Designing a nanobody against a DUF5615 domain-containing protein

How can a binder cover a largely helical surface where oily side chains sit among acidic and basic ones? Burying nonpolar groups is favorable, but taking water away from a charge is costly unless a partner replaces it. The target posing this problem is a DUF5615 domain-containing protein from the Bacteroidota/Chlorobiota group.

Target sequence: MKILFDANLSYRLVKKLAEIYPECLHVNRTGLPIPAIDRDIWDWGEKNDCIIVTNDEDFLNLSIQLGAPPKVVLLQIGNQSTTQIARILTERFEDIKALYLAEDYHVLEIF

Starting nanobody: EVQLVESGGGLVQAGGSLRLSCVASGINADILLMAWYRQPPGNERDWVATIFGRYTKYADSVKGRFTVSRDNAKNTLYLQMNSLEPEDTATYYCWDIINDIWGQGTLVTVSS

The two are predicted to dock like this:
């Protein structure tokens, strides 16, 4: 299960969560241009079998328009610290794993 | 804020057993993603074990001898150490990875 963190999220999430998401990476480590455009992030995530974790609703719109893969975790939690985001992604591990395995839904929204 | 306090260290003979405790305290202190590390005298900290949810991972050097467990009612993480060897001599630390908080450590000395 590969997690791709969108550019708006801190690269420090990779270090914090490596023990439970060992294949996670940040978009700035993909080799895409910096800044990367949303469609290129989407296409990279599809090619590399990633779940995209983001707070940007544009990825929900891409999921509606294009379908899965890739699957999306959409954080609708306002301005939260990297520590709080790491806590949420740890607490929701089983939900994210269920999303990865699901055939009937492709987006997990976290409020 | 979260604070961690280790206890249970001491002097034990080789082949013996010891149980370490790490008590988490503070507002909403939880055991979500935590690890045990150890620092042998004159060396760097080495990873021992990690726990998150129902999952545990162990360093090869301690597999089968050490067991991590938790008591959520007491916000306490445990390290059960069996079949201790002199090379297990170290200061043992717990680390709350989410909050990036370390305990002060507890010294374990294994005599031959």
């Amino acid at each position: 299960m590969k997690i791709l963190f969108d550019a708006n999220l801190s690269y420090r999430l990779v270090k914090k969560l490596a023990e439970i998401y060992p294949e996670c990476l940040h978009v700035n480590r993909t080799g895409l241009p910096i800044p990367a455009i949303d469609r290129d992030i989407w296409d990279w995530g599809e090619k590399n079998d990633c779940i995209i974790v983001t707070n940007d609703e544009d990825f929900l719109n891409l999921s509606i328009q294009l379908g899965a893969p890739p699957k999306v975790v959409l954080l609708q939690i306002g301005n939260q610290s990297t520590t709080q985001i790491a806590r949420i992604l740890t607490e929701r591990f089983e939900d994210i794993k269920a999303l990865y395995l699901a055939e009937d839904y492709h987006v997990l929204e976290i409020f | 804020e979260v604070q961690l306090v280790e206890s249970g260290g001491g002097l034990v003979q080789a082949g013996g057993s010891l149980r370490l405790s790490c008590v988490a305290s503070g507002i909403n202190a939880d055991i979500l993603l935590m690890a045990w590390y150890r620092q042998p005298p004159g060396n760097e900290r080495d990873w021992v074990a990690t726990i998150f949810g129902r999952y545990t991972k162990y360093a090869d050097s301690v597999k089968g001898r050490f067991t991590v467990s938790r008591d959520n009612a007491k916000n306490t993480l445990y390290l059960q150490m069996n079949s201790l060897e002199p090379e297990d001599t170290a200061t043992y630390y717990c680390w709350d990875i989410i909050n990036d908080i370390w305990g002060q450590g507890t010294l374990v000395t294994v005599s031959s």

All structures and binding outcomes here are computed, and none has been measured. Each mutant is built on and compared with the baseline, the best design so far. Swaps are always in the nanobody, whose binding loops are CDR1, CDR2 and CDR3.

Q: What happens with arginine in place of Leu32 (CDR1) and aspartate in place of Ile98 (CDR3)?

A: The predicted effect is strongly negative, and no reliable complex emerges. In the baseline, Leu32 rests against target Arg87, Thr90 and Glu91, and Ile98 against target Ala86 and Arg87. Charges may be hard to bury there.

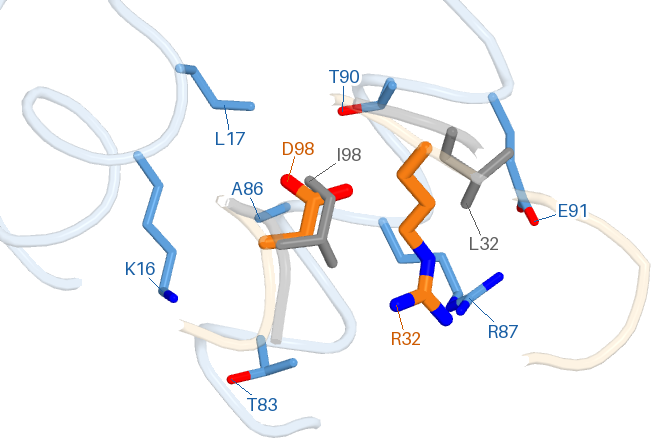
Arginine in place of Leu32 and aspartate in place of Ile98 are overlaid on the earlier pose, with old side chains gray, new ones orange, and target residues, including Ala86, Arg87 and Thr90, blue. The close-ups each come from a single predicted structure, whose polar contacts are dashed; only those that persist from model to model count as bonds in the text.

Q: What about histidine in place of Asn28 (CDR1) and methionine in place of Ile98?

A: This mutant underperforms in silico and cannot be placed with confidence. Asn28 only grazes target Arg87, so losing the branched, well-packed Ile98 is the likelier cause, though neither swap is isolated.

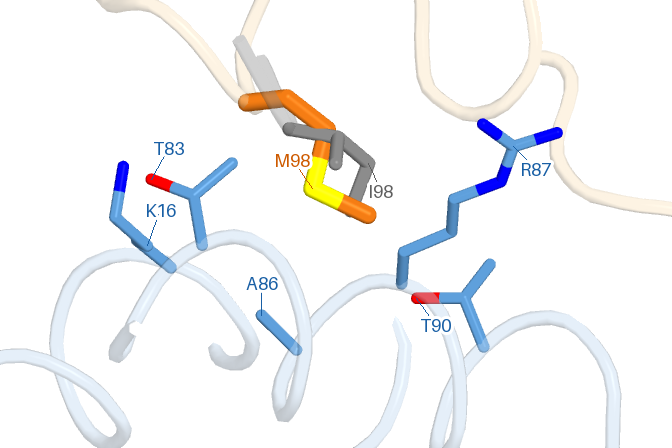
Methionine in place of Ile98 is shown with target Lys16, Ala86 and Arg87.

Q: How do glycine in place of Asn28 and alanine in place of Leu33, both in CDR1, fare?

A: They are predicted to improve binding and enter the baseline. Gly28 makes no lasting contact, and Ala33 only brushes target Ile20, where leucine packs. Binder Trp95 and Ile97 now lean on target Glu19, although that glutamate loses a hydrogen bond and a salt bridge. Smaller side chains may let the loops settle differently.

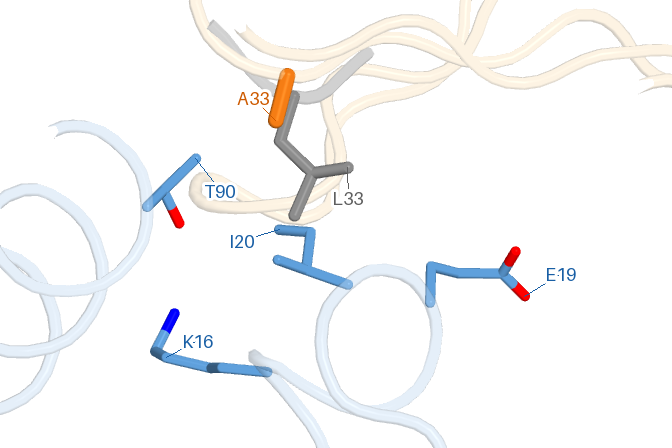
Alanine in place of Leu33 is shown with target Ile20 and Thr90.

Q: What follows from tyrosine in place of Phe52 and leucine in place of Arg54, both in CDR2?

A: The mutant is far less likely to bind, by the model, and its placement is uncertain. Phe52 lies against target Ile20 and Phe93, where a hydroxyl may be unwelcome, and leucine cannot reproduce Arg54's salt bridge to target Glu94.

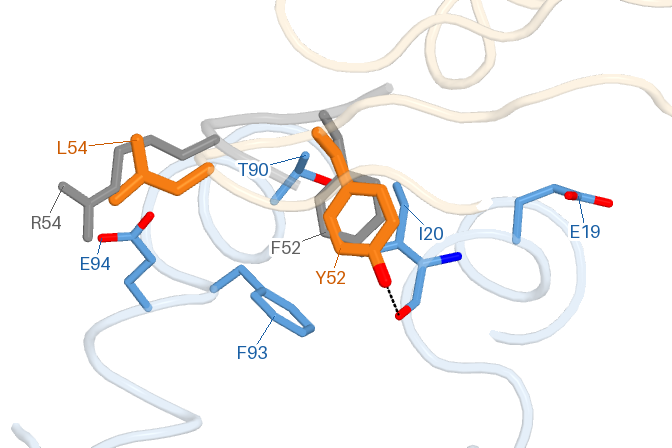
Tyrosine in place of Phe52 and leucine in place of Arg54 appear with target Ile20, Phe93 and Glu94.

Q: What about histidine in place of Phe52 and valine in place of Ile97 (CDR3)?

A: The pair is expected to reduce affinity. His52 still meets target Ile20 and Phe93, and Val97 still meets target Glu19, but a more polar ring and a shorter side chain may cover them less well.

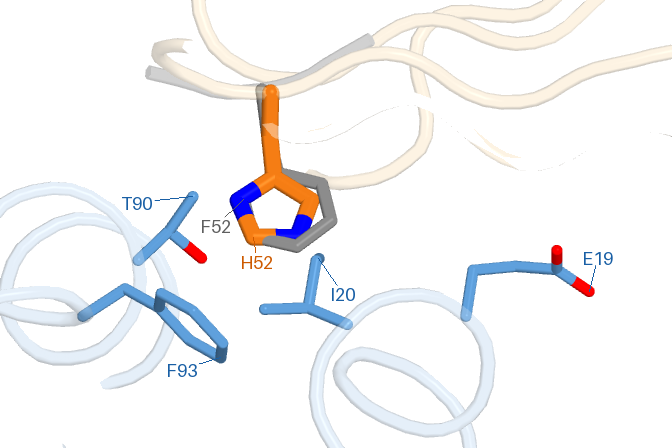
Histidine in place of Phe52 appears with target Ile20 and Phe93.

Q: How do serine in place of Leu32 and tyrosine in place of Lys57 (CDR2) fare?

A: They are predicted to impair binding severely, leaving no dependable pose. Serine offers little of leucine's nonpolar surface to target Arg87, Thr90 and Glu91, and tyrosine may forfeit Lys57's hydrogen bond to the target's Glu19 backbone.

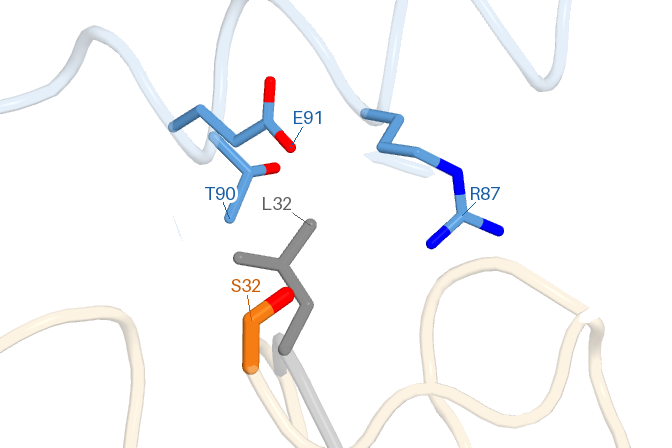
Serine in place of Leu32 is overlaid on the earlier pose with target Arg87, Thr90 and Glu91.

Q: What happens with tryptophan in place of Phe52 and arginine in place of Lys57?

A: The predicted effect is positive, and both join the baseline. The larger ring reaches target Thr90 as well as Ile20 and Phe93. Arg57 keeps the backbone hydrogen bond to target Glu19 and adds a salt bridge, while binder Thr50 regains its hydrogen bond to that glutamate. Either swap could be responsible.

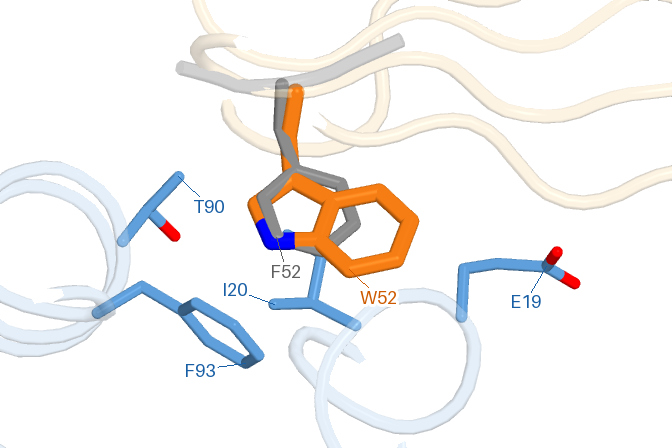
Tryptophan in place of Phe52 is shown with target Ile20, Thr90 and Phe93.

Q: What about methionine in place of Trp52 and aspartate in place of Asn99 (CDR3)?

A: This mutant underperforms badly in silico, with no convincing complex. Asn99 hydrogen-bonds to target Arg87, which aspartate could also do in principle, so suspicion falls on losing the flat ring against target Ile20 and Phe93.

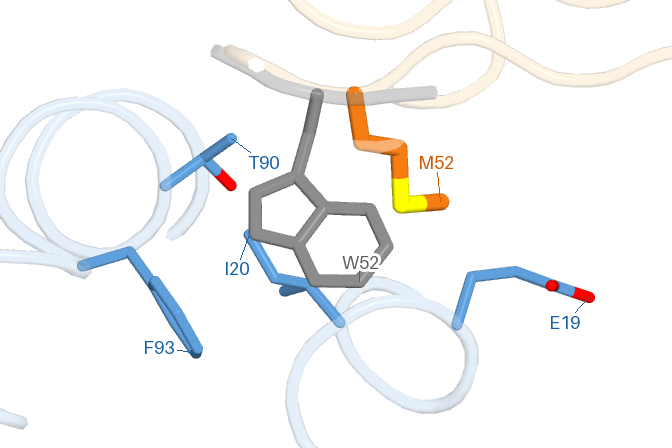
Methionine in place of Trp52 appears with target Ile20, Thr90 and Phe93.

Q: What follows from tyrosine in place of Trp52 and glycine in place of Arg54?

A: They are expected to reduce affinity sharply. Tyr52 retains target Ile20 and Phe93 but loses Thr90, and glycine gives up the salt bridge to target Glu94. A new hydrogen bond from binder Tyr55 to target Lys97 apparently cannot compensate.

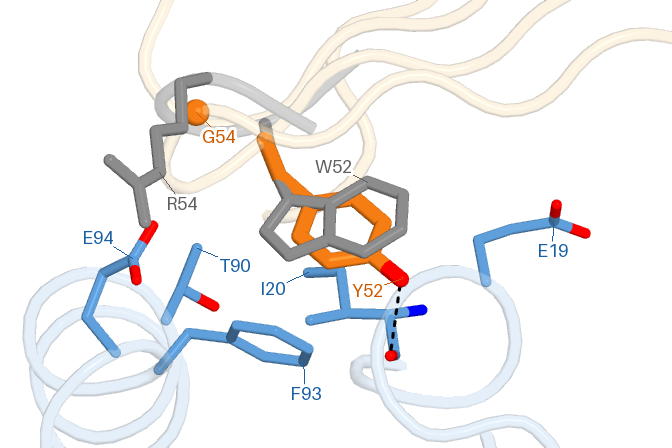
Tyrosine in place of Trp52 and glycine in place of Arg54 appear with target Thr90, Phe93 and Glu94.

Q: How do valine in place of Leu32 and glutamate in place of Asn99 fare?

A: The predicted effect is roughly neutral, so the baseline stands. Glu99 turns the hydrogen bond with target Arg87 into a salt bridge, but Val32 no longer reaches target Glu91, whose charge now lies near binder Asp30. Gains and losses may cancel.

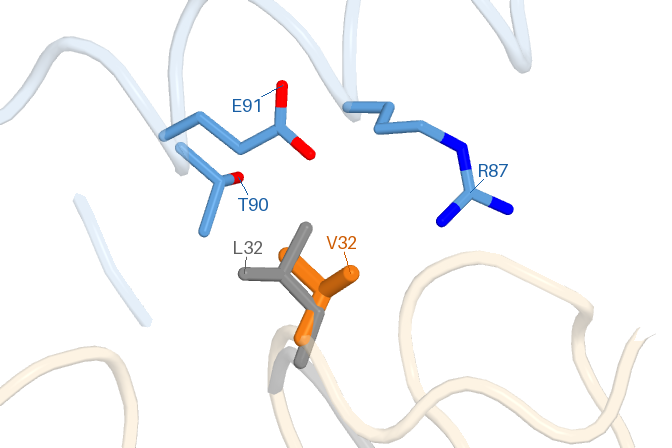
Valine in place of Leu32 is shown with target Arg87, Thr90 and Glu91.

Q: What about tyrosine in place of Arg54 and lysine in place of Arg57?

A: By the model, this mutant is less likely to bind. Salt bridges to target Glu94 and Glu19 both disappear, a plausible cause. Lysine keeps the positive charge, yet holds only the Glu19 backbone.

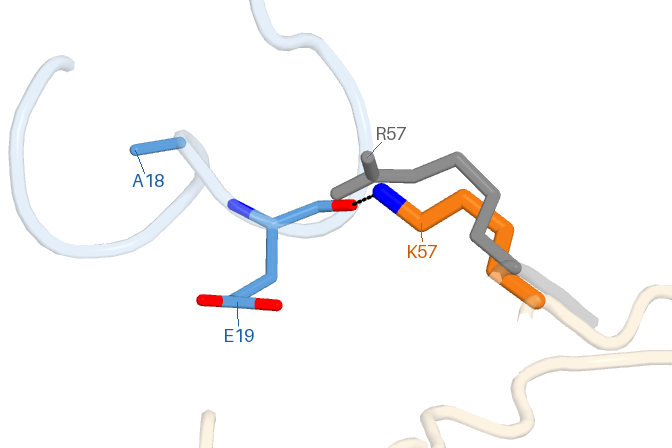
Lysine in place of Arg57 appears with target Ala18 and Glu19.

Q: What happens with histidine in place of Leu32 and serine in place of Arg54?

A: The swaps are predicted to impair binding. His52 merely skims target Thr90 and Glu91, and Ser54 scarcely reaches target Glu94. Lost packing and lost charge pairing may both contribute.

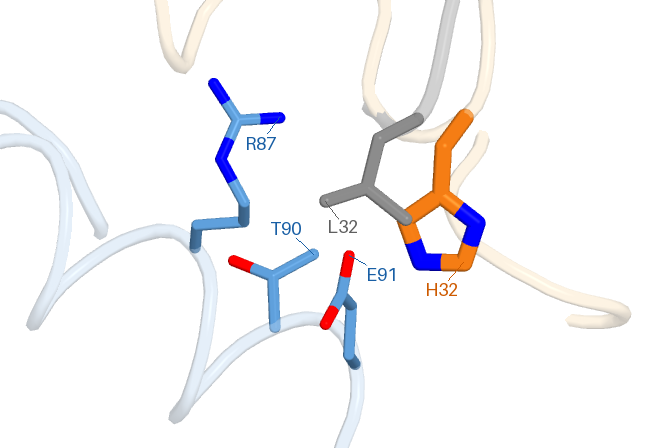
Histidine in place of Leu32 is shown with target Arg87, Thr90 and Glu91.

Q: What follows from phenylalanine in place of Leu32 and glutamine in place of Tyr55 (CDR2)?

A: The predicted effect is negative. Phe32 loses leucine's contact with target Arg87. Gln55 still touches target Phe93 and hydrogen-bonds to Glu94 but no longer packs against that glutamate, suggesting a looser fit.

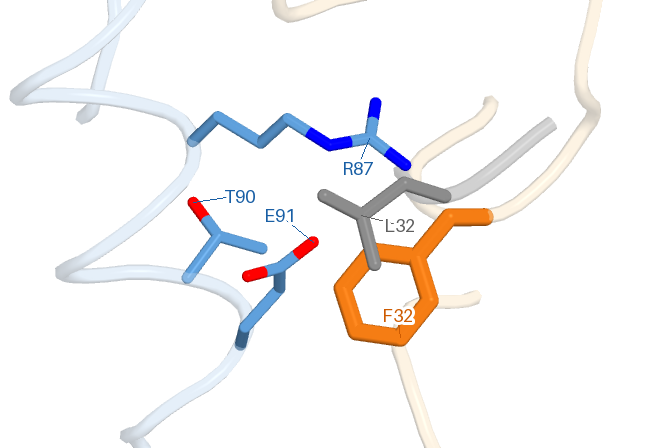
Phenylalanine in place of Leu32 appears with target Arg87, Thr90 and Glu91.

Q: What about leucine in place of Ile31 (CDR1) and phenylalanine in place of Trp52?

A: This mutant outperforms the baseline in silico and replaces it. Phe52 keeps target Ile20 and Phe93 while releasing Thr90, and binder Arg57 gains a hydrogen bond to the Ile20 backbone. Residue 31 has no stable target contact before or after, so contacts explain the gain only partly.

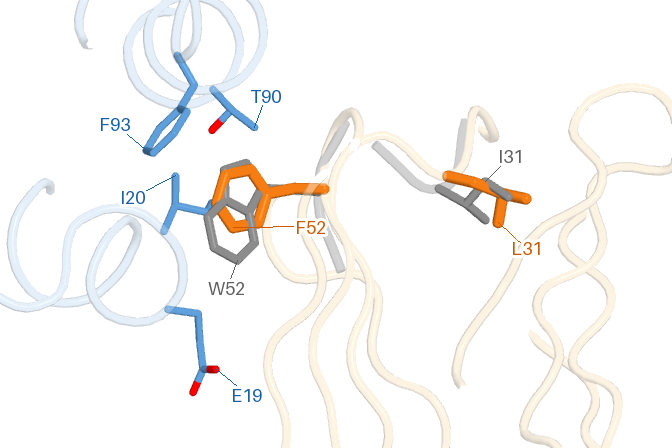
Leucine in place of Ile31 and phenylalanine in place of Trp52 appear with target Ile20, Thr90 and Phe93.

Q: How do tyrosine in place of Ile97 and tryptophan in place of Ile98 fare?

A: They are expected to reduce affinity greatly, and no trustworthy pose results. Ile97 rests on target Glu19, while Ile98 fits against target Ala86 and Arg87 and makes a backbone hydrogen bond to target Lys16. Bulky rings probably crowd this arrangement.

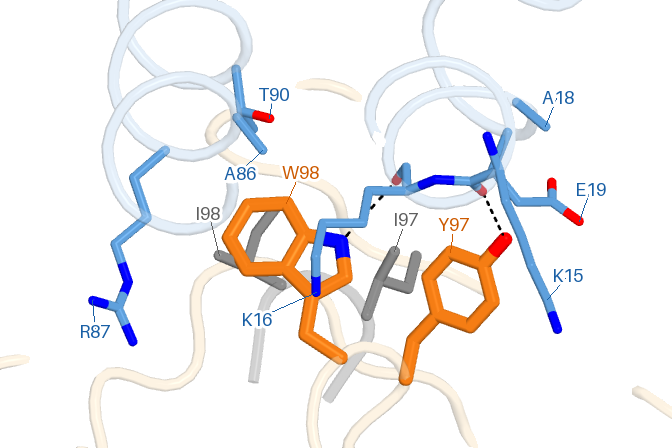
Tyrosine in place of Ile97 and tryptophan in place of Ile98 appear with target Lys16, Glu19 and Arg87.

Q: What happens with leucine in place of Asp30 (CDR1) and lysine in place of Ile98?

A: The model finds binding much less likely and settles on no clear complex. Leucine removes Asp30's salt bridge to target Arg87, and lysine would bring a potentially repulsive charge beside the same arginine.

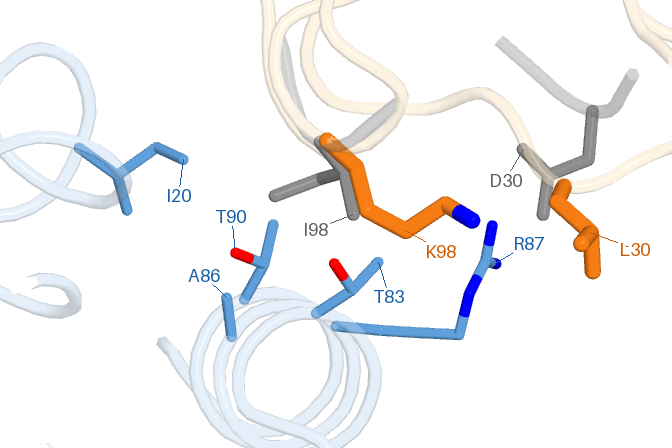
Leucine in place of Asp30 and lysine in place of Ile98 are overlaid on the earlier pose with target Ala86 and Arg87.

Q: What about phenylalanine in place of both Asp30 and Tyr55?

A: The mutant underperforms in silico. Phe55 preserves tyrosine's packing against target Phe93 and Glu94, whereas Phe30 finds no steady partner. The lost salt bridge to target Arg87 is therefore the likelier cause.

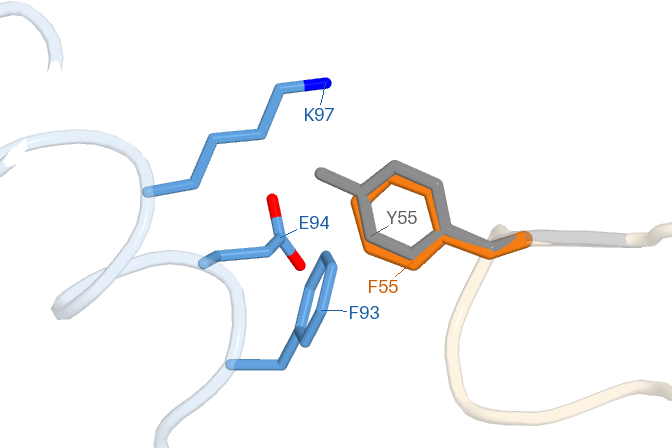
Phenylalanine in place of Tyr55 is shown with target Phe93, Glu94 and Lys97.

Q: What follows from methionine in place of Phe52 and leucine in place of Gly53 (CDR2)?

A: The predicted effect is strongly negative, with the pose unresolved. Methionine removes the ring facing target Ile20 and Phe93. Gly53 has no persistent target contact but may allow a loop shape that leucine resists.

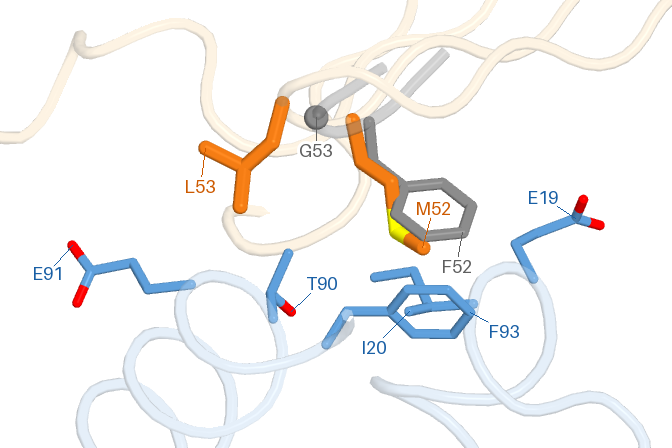
Methionine in place of Phe52 and leucine in place of Gly53 appear with target Ile20 and Phe93.

The best design overall carries glycine in place of Asn28, leucine in place of Ile31, alanine in place of Leu33 and arginine in place of Lys57. It far outperforms the start in silico, with moderate confidence in its modelled interface.

Final nanobody: EVQLVESGGGLVQAGGSLRLSCVASGIGADLLAMAWYRQPPGNERDWVATIFGRYTRYADSVKGRFTVSRDNAKNTLYLQMNSLEPEDTATYYCWDIINDIWGQGTLVTVSS

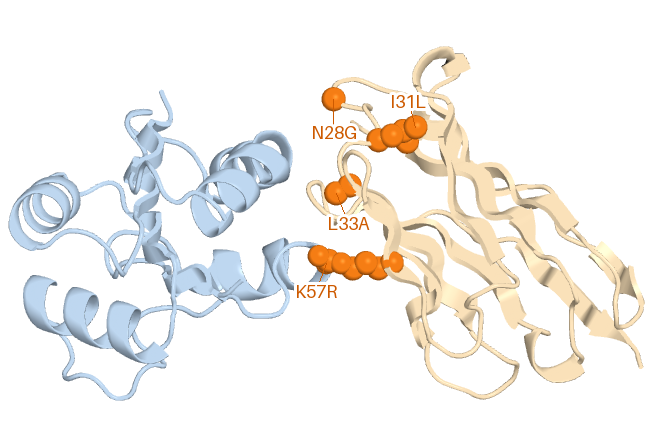
The final complex shows the target in pale blue, the binder in pale orange, and side chains that differ from the start as orange spheres.

Because swaps come in pairs, preferences at single positions remain inferences. The predictions favor nonpolar packing: phenylalanine, or possibly tryptophan, at binder position 52 against target Ile20 and Phe93, a small alanine at 33, leucine or perhaps valine at 32 against target Arg87 and Thr90, and isoleucines at 97 and 98. Around these, they favor Asp30 paired with target Arg87, Arg54 paired with target Glu94, an aromatic ring at 55 against target Phe93, and Arg57 holding the target backbone at Glu19 and Ile20. They disfavor polar or charged side chains at 32, methionine or polar rings at 52, bulky rings at 97 and 98, charge at 98, and losing the salt bridge at 30 or 54.